# Side-chain substitutions in a minibinder against a TonB C-terminal domain

The surface that the binder covers combines the exposed edge of a β-sheet, the face of that sheet and a neighbouring helix, with charged residues among the nonpolar ones. It belongs to a TonB C-terminal domain-containing protein from Hymenobacter. The binder has 66 residues and runs its third strand along the sheet edge, while its helices rest on adjoining surface.

Target sequence: MPRTRTLLALTILSVQRLLAQSLSAPLDAPAGEHVTALPSTQPATGDPLVYYTAEEMPTFPGGDQAFLQFIKAKVHYPDEALQRNLSGKVYIGFVVDEEGRILDPKVVRGLGAGLDQEALRLVRIMPWWRPGRVNGRPVRVAYTLPVVFRCQ

Starting binder: QEKSYLVKVTKNGKEYPAVVYRSYIEVGSKNKKVEIIIFRFNDEEIEDLSDEEMDELVEEILEEIQ

Folding the sequences together gives this model.
């Protein structure tokens, strides 16, 4: 079953998957159980399945050109990082739902100096994406987006 | 200067295609130029990589695109 394999293989987003699957959790809710009752023990009836790969992966609306224009228009380098000539990679995990909404964006791996907050902000202000699809139906897809800041 | 392009990188005998989005912005009154690079991976097998393996892959692509 592609859904089952998809769920079992979300190792990179395992922390974010737990948070993404807490759909009723309020913003800023503490991470619930960090390794306990994983949804993989029994997917509850009605719980949405989250894929990490799909026949059609979610894409930024308008395609590559629109994404590039969005990055140019919206991103800024944090002042602290600029003053320190700090470069680094920030990995943002999120779920693109069946309607294309970005759910539960979080820093999977970061660097600090405001870079984590900027990468997270950038993802939070994105328009709704084109959702991923399996067998022609929109599905939830977990996604990891590496964002690299380079100061030269 | 802004561009997107396809890169394929091999790790442990597997290919990982990625679309790289590269944007330059000017910041501050110093006319300082900085670069933002975002990666989009489309391969099913990217899921098998640990965080450290993905980080190594991203670093390899960064060296390639200089």
């Amino acid at each position: 079953m592609p859904r089952t394999r998809t769920l079992l293989a979300l190792t990179i987003l395992s922390v974010q998957r737990l948070l993404a699957q807490s759909l009723s959790a309020p913003l800023d809710a503490p991470a619930g159980e960090h390794v306990t009752a994983l949804p993989s023990t029994q997917p509850a009836t009605g719980d949405p399945l989250v894929y990490y790969t799909a026949e059609e992966m979610p894409t930024f609306p308008g395609g590559d050109q629109a994404f590039l224009q969005f990055i140019k228009a919206k991103v800024h380098y944090p002042d602290e990082a600029l003053q320190r000539n700090l470069s680094g990679k920030v990995y943002i995990g999120f779920v693109v739902d069946e309607e294309g909404r970005i759910l539960d964006p979080k820093v999977v791996r970061g660097l600090g100096a405001g870079l984590d907050q900027e990468a997270l902000r950038l993802v939070r202000i994105m328009p709704w994406w084109r959702p991923g699809r399996v067998n022609g139906r929109p599905v939830r897809v977990a996604y990891t987006l590496p964002v690299v800041f380079r100061c030269q | 200067q802004e561009k997107s392009y396809l890169v394929k990188v091999t790790k442990n005998g597997k290919e990982y295609p990625a679309v790289v989005y590269r944007s330059y912005i000017e910041v501050g009154s110093k006319n300082k130029k900085v670069e933002i690079i975002i990666f989009r991976f489309n391969d099913e097998e990217i899921e098998d990589l640990s965080d450290e393996e993905m980080d190594e892959l991203v670093e390899e692509i960064l060296e390639e695109i200089q």

Every structure and every effect on binding described here comes from prediction, so each is a plausible estimate rather than a measurement. At each step, a script mutates the best design so far, and the result is compared with that design.

## 1. I36V/R40K

Predicted affinity is essentially unchanged, and the starting design stays. The smaller Val36 retains the target's Val75 and Phe149 but no longer reaches Ile71 or Tyr77. Lys40 gives up arginine's salt bridge to target Asp64 and lies against target Thr59 and Tyr143, suggesting that this bridge is dispensable.

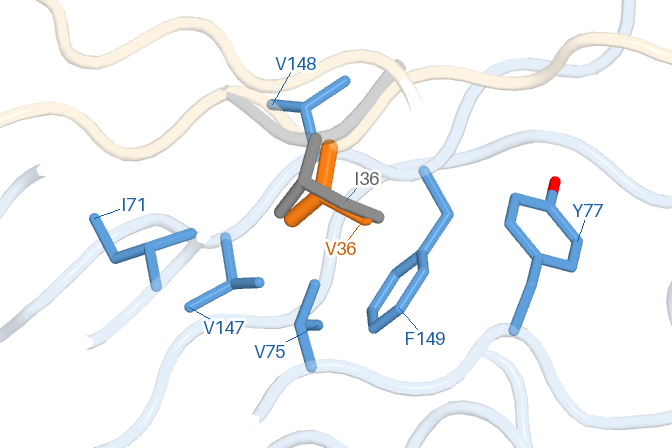
I36V near Ile71, Val75, Tyr77 and Phe149, with the old side chain gray, the new one orange and target residues blue. Only one of the repeated predictions is pictured each time, with dashes for its possible hydrogen bonds; only those that persist from model to model count as bonds in the text.

## 2. E35K/R40S

Predicted affinity decreases sharply, and the pair is discarded. The model cannot place this binder reliably, so its contacts are unknown. Glu35 had formed a salt bridge with target Arg150, which a lysine would probably repel, but Ser40 also removes the bridge to target Asp64 and may share responsibility.

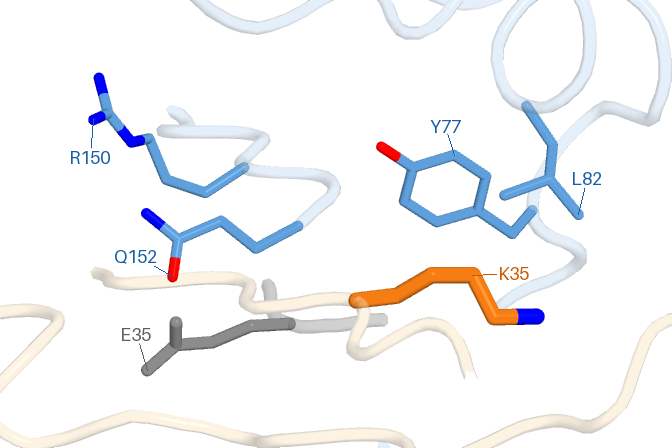
E35K with target Tyr77, Leu82, Arg150 and Gln152.

## 3. V27I/D43Q

Predicted affinity increases, and both mutations are carried forward. Ile27 touches target Leu82, as valine did. In the binder's first helix, Asp43 had no stable partner, whereas Gln43 lies against the target's Met57, Tyr143 and Thr144 and hydrogen-bonds to the Thr144 backbone. The longer, neutral side chain is the likelier source of the gain, although it is not tested alone.

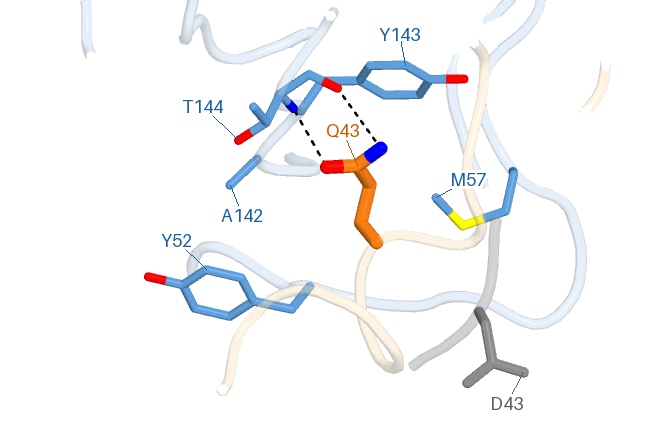
D43Q with target Met57, Tyr143 and Thr144, the old binder overlaid on the new pose.

## 4. I36V/Q66Y

Predicted affinity holds level, so neither mutation is kept. Val36 again loses target Ile71. At the binder's C-terminus, Tyr66 rests against target Arg150, which glutamine only grazed, while binder Glu35 loses its salt bridge to that arginine. These changes may offset one another.

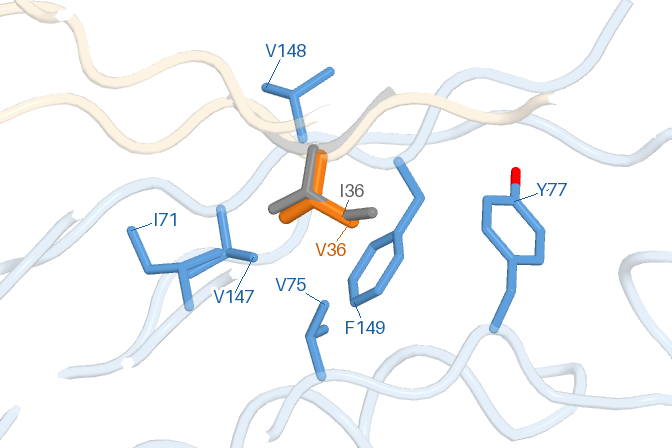
I36V among target Ile71, Val75 and Phe149.

## 5. I25F/R40M

This pair increases predicted affinity and joins the best design so far. Phe25 keeps isoleucine's contact with target Val75. Met40 abandons the salt bridge to target Asp64 and settles among the target's Phe67, Trp129 and Leu145. A flexible, nonpolar side chain suits such surroundings, which plausibly explains the gain, though Phe25 may contribute.

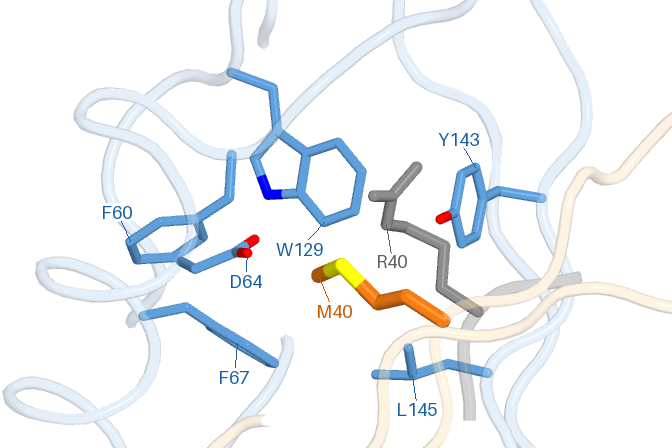
R40M with target Asp64, Phe67, Trp129 and Leu145.

## 6. Y21F/K30E

There is no appreciable change in predicted affinity, and the pair is dropped. Phe21 loses the hydrogen bond to target Asp64, but its ring still covers that residue and the target's Phe67, Leu68 and Ile71, so the hydroxyl appears to add little. Loop residue Lys30 only brushed the target, and Glu30 makes no lasting contact.

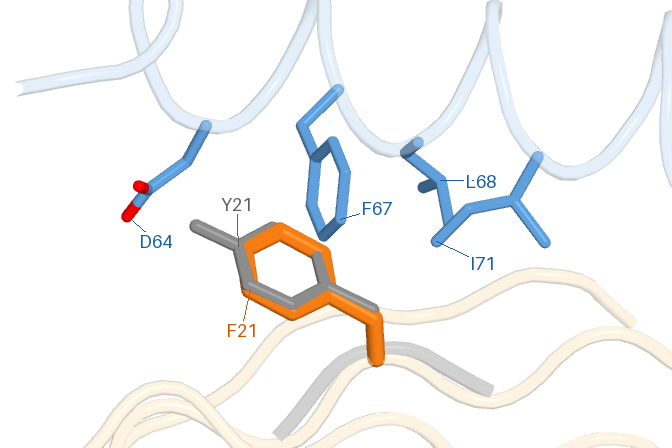
Y21F against target Asp64, Phe67, Leu68 and Ile71.

## 7. E44S/V58Y

A large decrease in predicted affinity rules this pair out. Ser44 still touches target Thr53, and Tyr58 has the same target neighbours as valine: Lys89, Tyr91 and Pro146. Nearby, however, binder Met54 loses target Tyr91, and binder Asp51 loses its backbone hydrogen bond to target Arg109. The bulky ring may pry the second helix away, although an effect of Ser44 cannot be excluded.

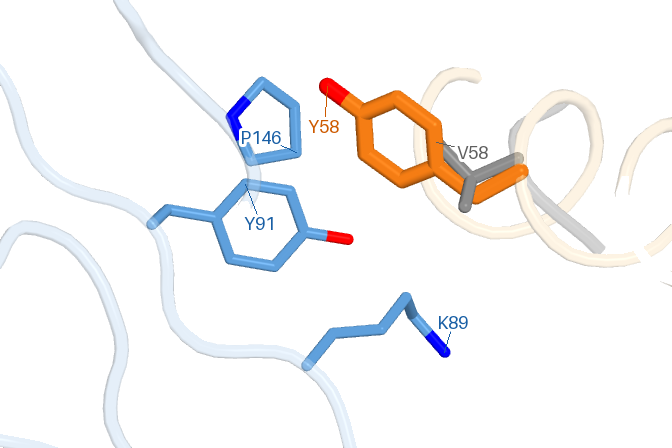
V58Y with target Lys89, Tyr91 and Pro146, the old binder overlaid on the new pose.

## 8. F25Y/I27G

Predicted affinity stays about the same, and the design is not updated. Gly27 has no side chain to reach target Leu82, but Tyr25 moves there from target Val75, perhaps compensating. Binder Tyr21 loses target Asp64, while binder Ser4 and Leu6 gain contacts along the same target helix.

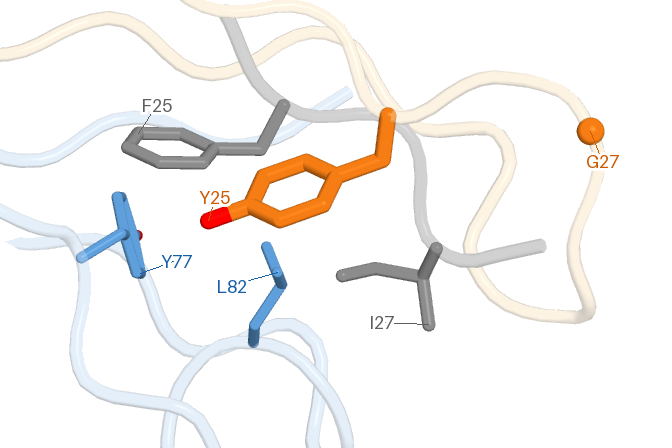
F25Y/I27G near target Tyr77 and Leu82, with old and new binders superposed.

## 9. Y21D/M54F

These mutations leave predicted affinity much as it was and are not retained. The pose shifts: Asp21 touches target Val75 instead of the patch that tyrosine covered, and binder Val19 picks up target Phe67. Phe54 adds target Thr144 to methionine's contacts with Tyr91 and Pro146. The rearrangement may conceal a cost of losing the ring at position 21.

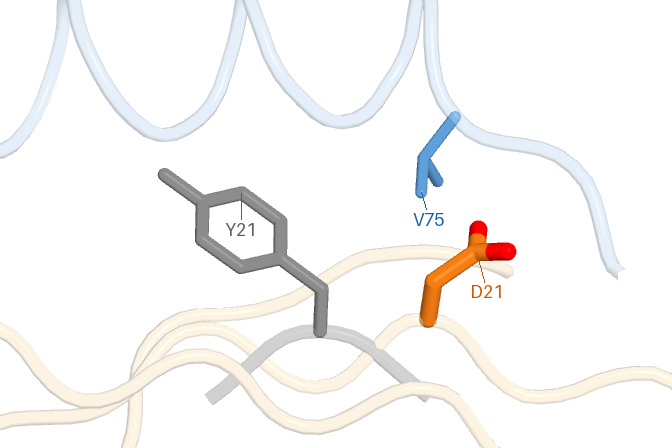
Y21D beside target Val75, with old and new binders superposed.

## 10. I38T/F41I

Predicted affinity decreases steeply, and both mutations are rejected. Ile38 had fitted among the target's Phe67, Ile71, Leu145 and Val147, of which the smaller, polar Thr38 retains only Ile71. Ile41 merely skims target Pro146, where phenylalanine had rested, and the backbone hydrogen bond from binder Phe39 to that proline disappears. Either mutation could be loosening the strand pairing.

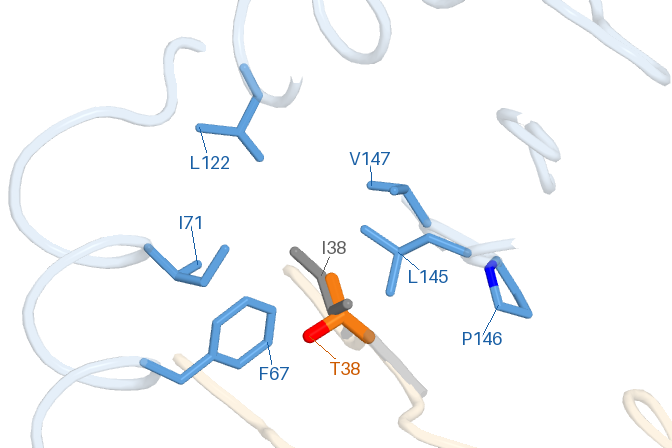
I38T among target Phe67, Ile71, Leu145 and Val147.

## 11. I37L/E44D

Predicted affinity is comparable, so the best design so far stands. Leu37 preserves the backbone hydrogen bond to target Val148 and adds nonpolar contact with it. Asp44 stays beside target Thr53 and gains a backbone hydrogen bond to target Tyr52. These conservative replacements add contacts without evident benefit.

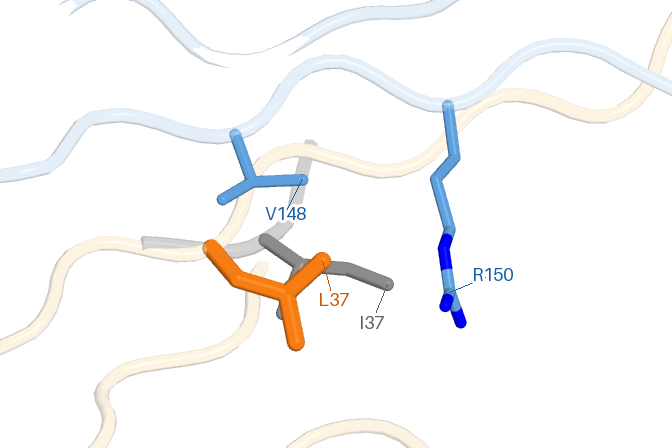
I37L beside target Val148 and Arg150.

## 12. Q43Y/M54L

Here predicted affinity decreases, and the pair is set aside. Tyr43 keeps glutamine's contacts and adds target Ala142. Leu54 holds target Tyr91 but loses Pro146, while binder Met40 loses target Leu145 and binder Asp51 its backbone hydrogen bond to target Arg109. The ring may be an awkward fit, but the contacts do not establish the cause.

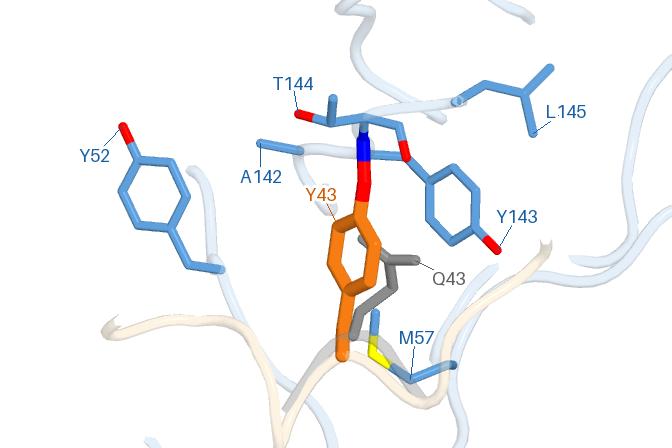
Q43Y with target Met57, Ala142, Tyr143 and Thr144, the old binder overlaid on the new pose.

## 13. E2S/I37D

An increase in predicted affinity makes this the best design so far. Ser2 touches the target's Leu68 and Lys72, as glutamate did, and Asp37 maintains the backbone hydrogen bond to target Val148. Binder Asp55 switches its salt bridge from target Lys89 to Arg109. An acid at position 37 might complement nearby target Arg150, but no salt bridge appears between them, and the contacts leave the gain unexplained.

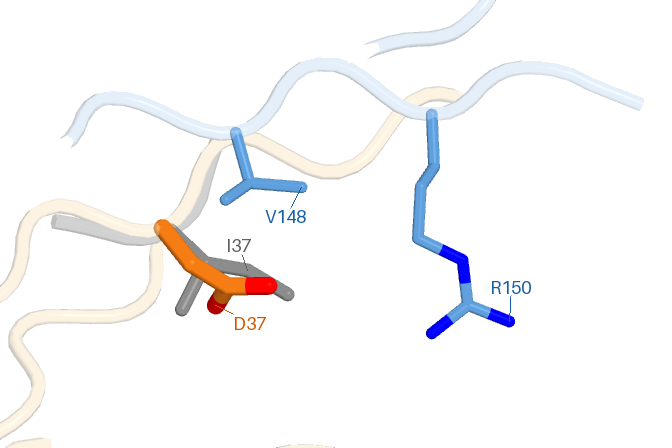
I37D beside target Val148 and Arg150.

## 14. F41Y/L62F

Predicted affinity decreases greatly, and neither mutation survives. Tyr41 stays against target Pro146 and gains a backbone hydrogen bond to target Tyr143. In the second helix, Phe62 meets target Arg150, whereas leucine touched Val148. The whole pose shifts, suggesting that one or both larger side chains are poorly accommodated.

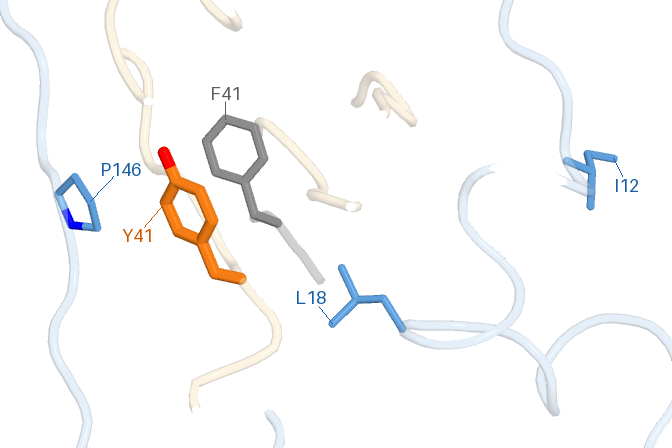
F41Y with target Ile12, Leu18 and Pro146.

## 15. F25G/M54V

Predicted affinity remains similar, and the pair is not adopted. Gly25 gives up target Val75, and Val54 only just reaches target Tyr91. Tolerance of both truncations suggests that these positions are peripheral, and points to Met40 as the likelier contributor in step 5.

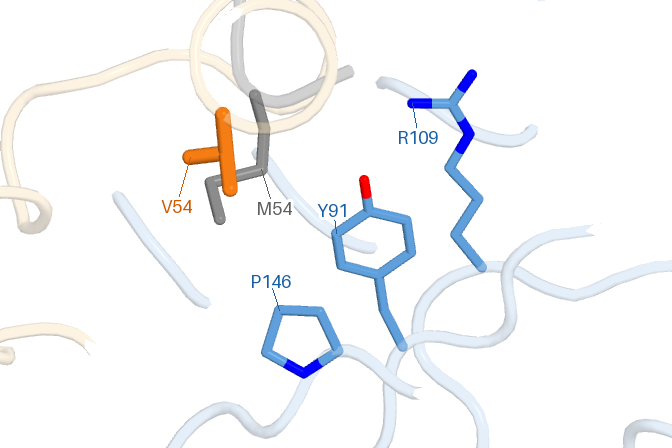
M54V near target Tyr91, Arg109 and Pro146.

## 16. S4I/E59D

With these mutations predicted affinity increases, and both are kept. In the binder's first strand, Ser4 only grazed target Leu68, whereas Ile4 lies against the target's Asp64, Gln65 and Leu68. Asp59 is shorter than glutamate but preserves the salt bridge to target Lys89. Added nonpolar coverage by Ile4 is the more apparent explanation, though the two effects are not separated.

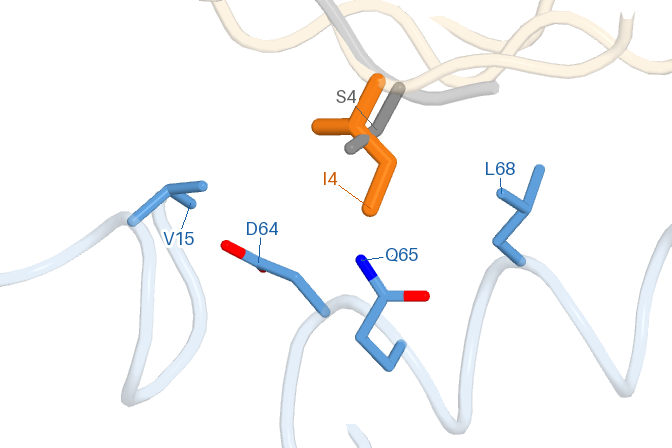
S4I against target Asp64, Gln65 and Leu68.

## 17. I36V/M54L

No clear change in predicted affinity follows, and the design stays as it is. Val36 keeps the target's Val75 and Phe149 but loses Tyr77, and Leu54 maintains contact with target Tyr91. Binder Asp51 and Asp55 lose their salt bridges to target Arg109, with Asp55 turning to Lys89, so these pairings seem interchangeable.

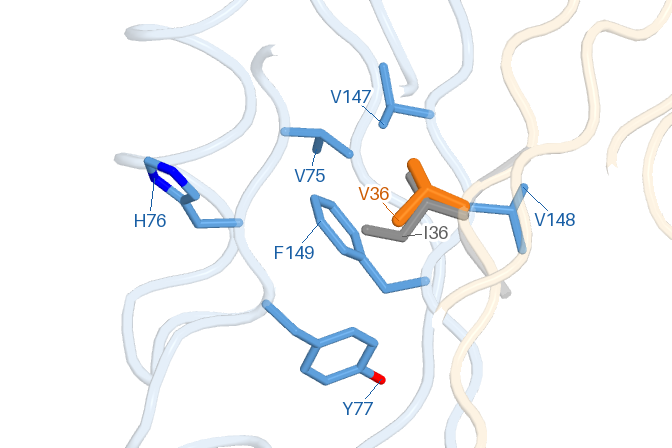
I36V among target Val75, Tyr77 and Phe149.

## 18. V19T/Y21F

Predicted affinity is effectively the same, and the mutations are left out. Val19 had no persistent contact, and Thr19 only brushes target Asp64. Phe21 again covers the same helical patch as tyrosine without the hydrogen bond, consistent with step 6.

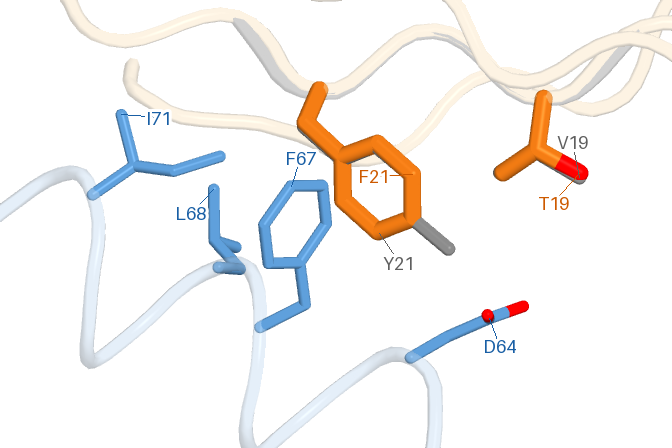
V19T/Y21F near target Asp64, Phe67, Leu68 and Ile71, with old and new binders superposed.

## 19. Y21F/M54L

The combination neither increases nor decreases predicted affinity appreciably, and it is not kept. Phe21 preserves the ring's contacts, Leu54 stays on target Tyr91, and binder Asp55 again trades target Arg109 for Lys89 as its salt-bridge partner. This further tolerance of Leu54 makes Tyr43 the more probable cause of the decrease in step 12.

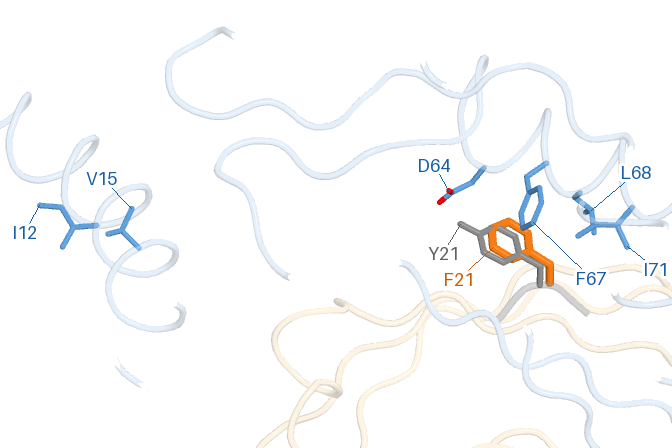
Y21F with target Asp64, Phe67, Leu68 and Ile71.

## The final design and the preferences of the target

The best design overall comes from step 16 and carries E2S/S4I/I25F/V27I/I37D/R40M/D43Q/E59D. Its predicted affinity is far higher than that of the starting binder, and its interface is modelled with confidence.

Final binder: QSKIYLVKVTKNGKEYPAVVYRSYFEIGSKNKKVEIDIFMFNQEEIEDLSDEEMDELVDEILEEIQ

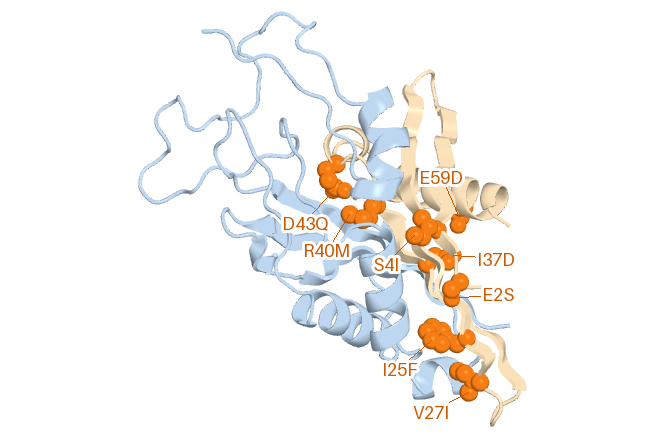
The final complex, with the target pale blue, the binder pale orange and side chains that differ from the start as orange spheres.

The predictions favor a binder strand whose backbone pairs with the target's Pro146, Val148 and Arg150 and whose side chains fill the nonpolar surface alongside. That means isoleucine at binder position 38, methionine at 40 reaching target Phe67 and Trp129, phenylalanine at 39 and 41 against target Pro146, and isoleucine or valine at 36. Around this core, they favor glutamine at 43 for the target's Thr144 backbone, isoleucine at 4 for target Leu68, and acidic residues at 35 and along the second helix, facing the target's Arg150, Lys89 and Arg109. Binder positions 21, 25, 27 and 54 are comparatively permissive.

Because mutations come in pairs, individual preferences remain inferences. With that reservation, the predictions argue against lysine at binder position 35 or serine at 40, a small polar residue at 38, replacement of Phe41, and bulky aromatic rings at 43, 58 or 62.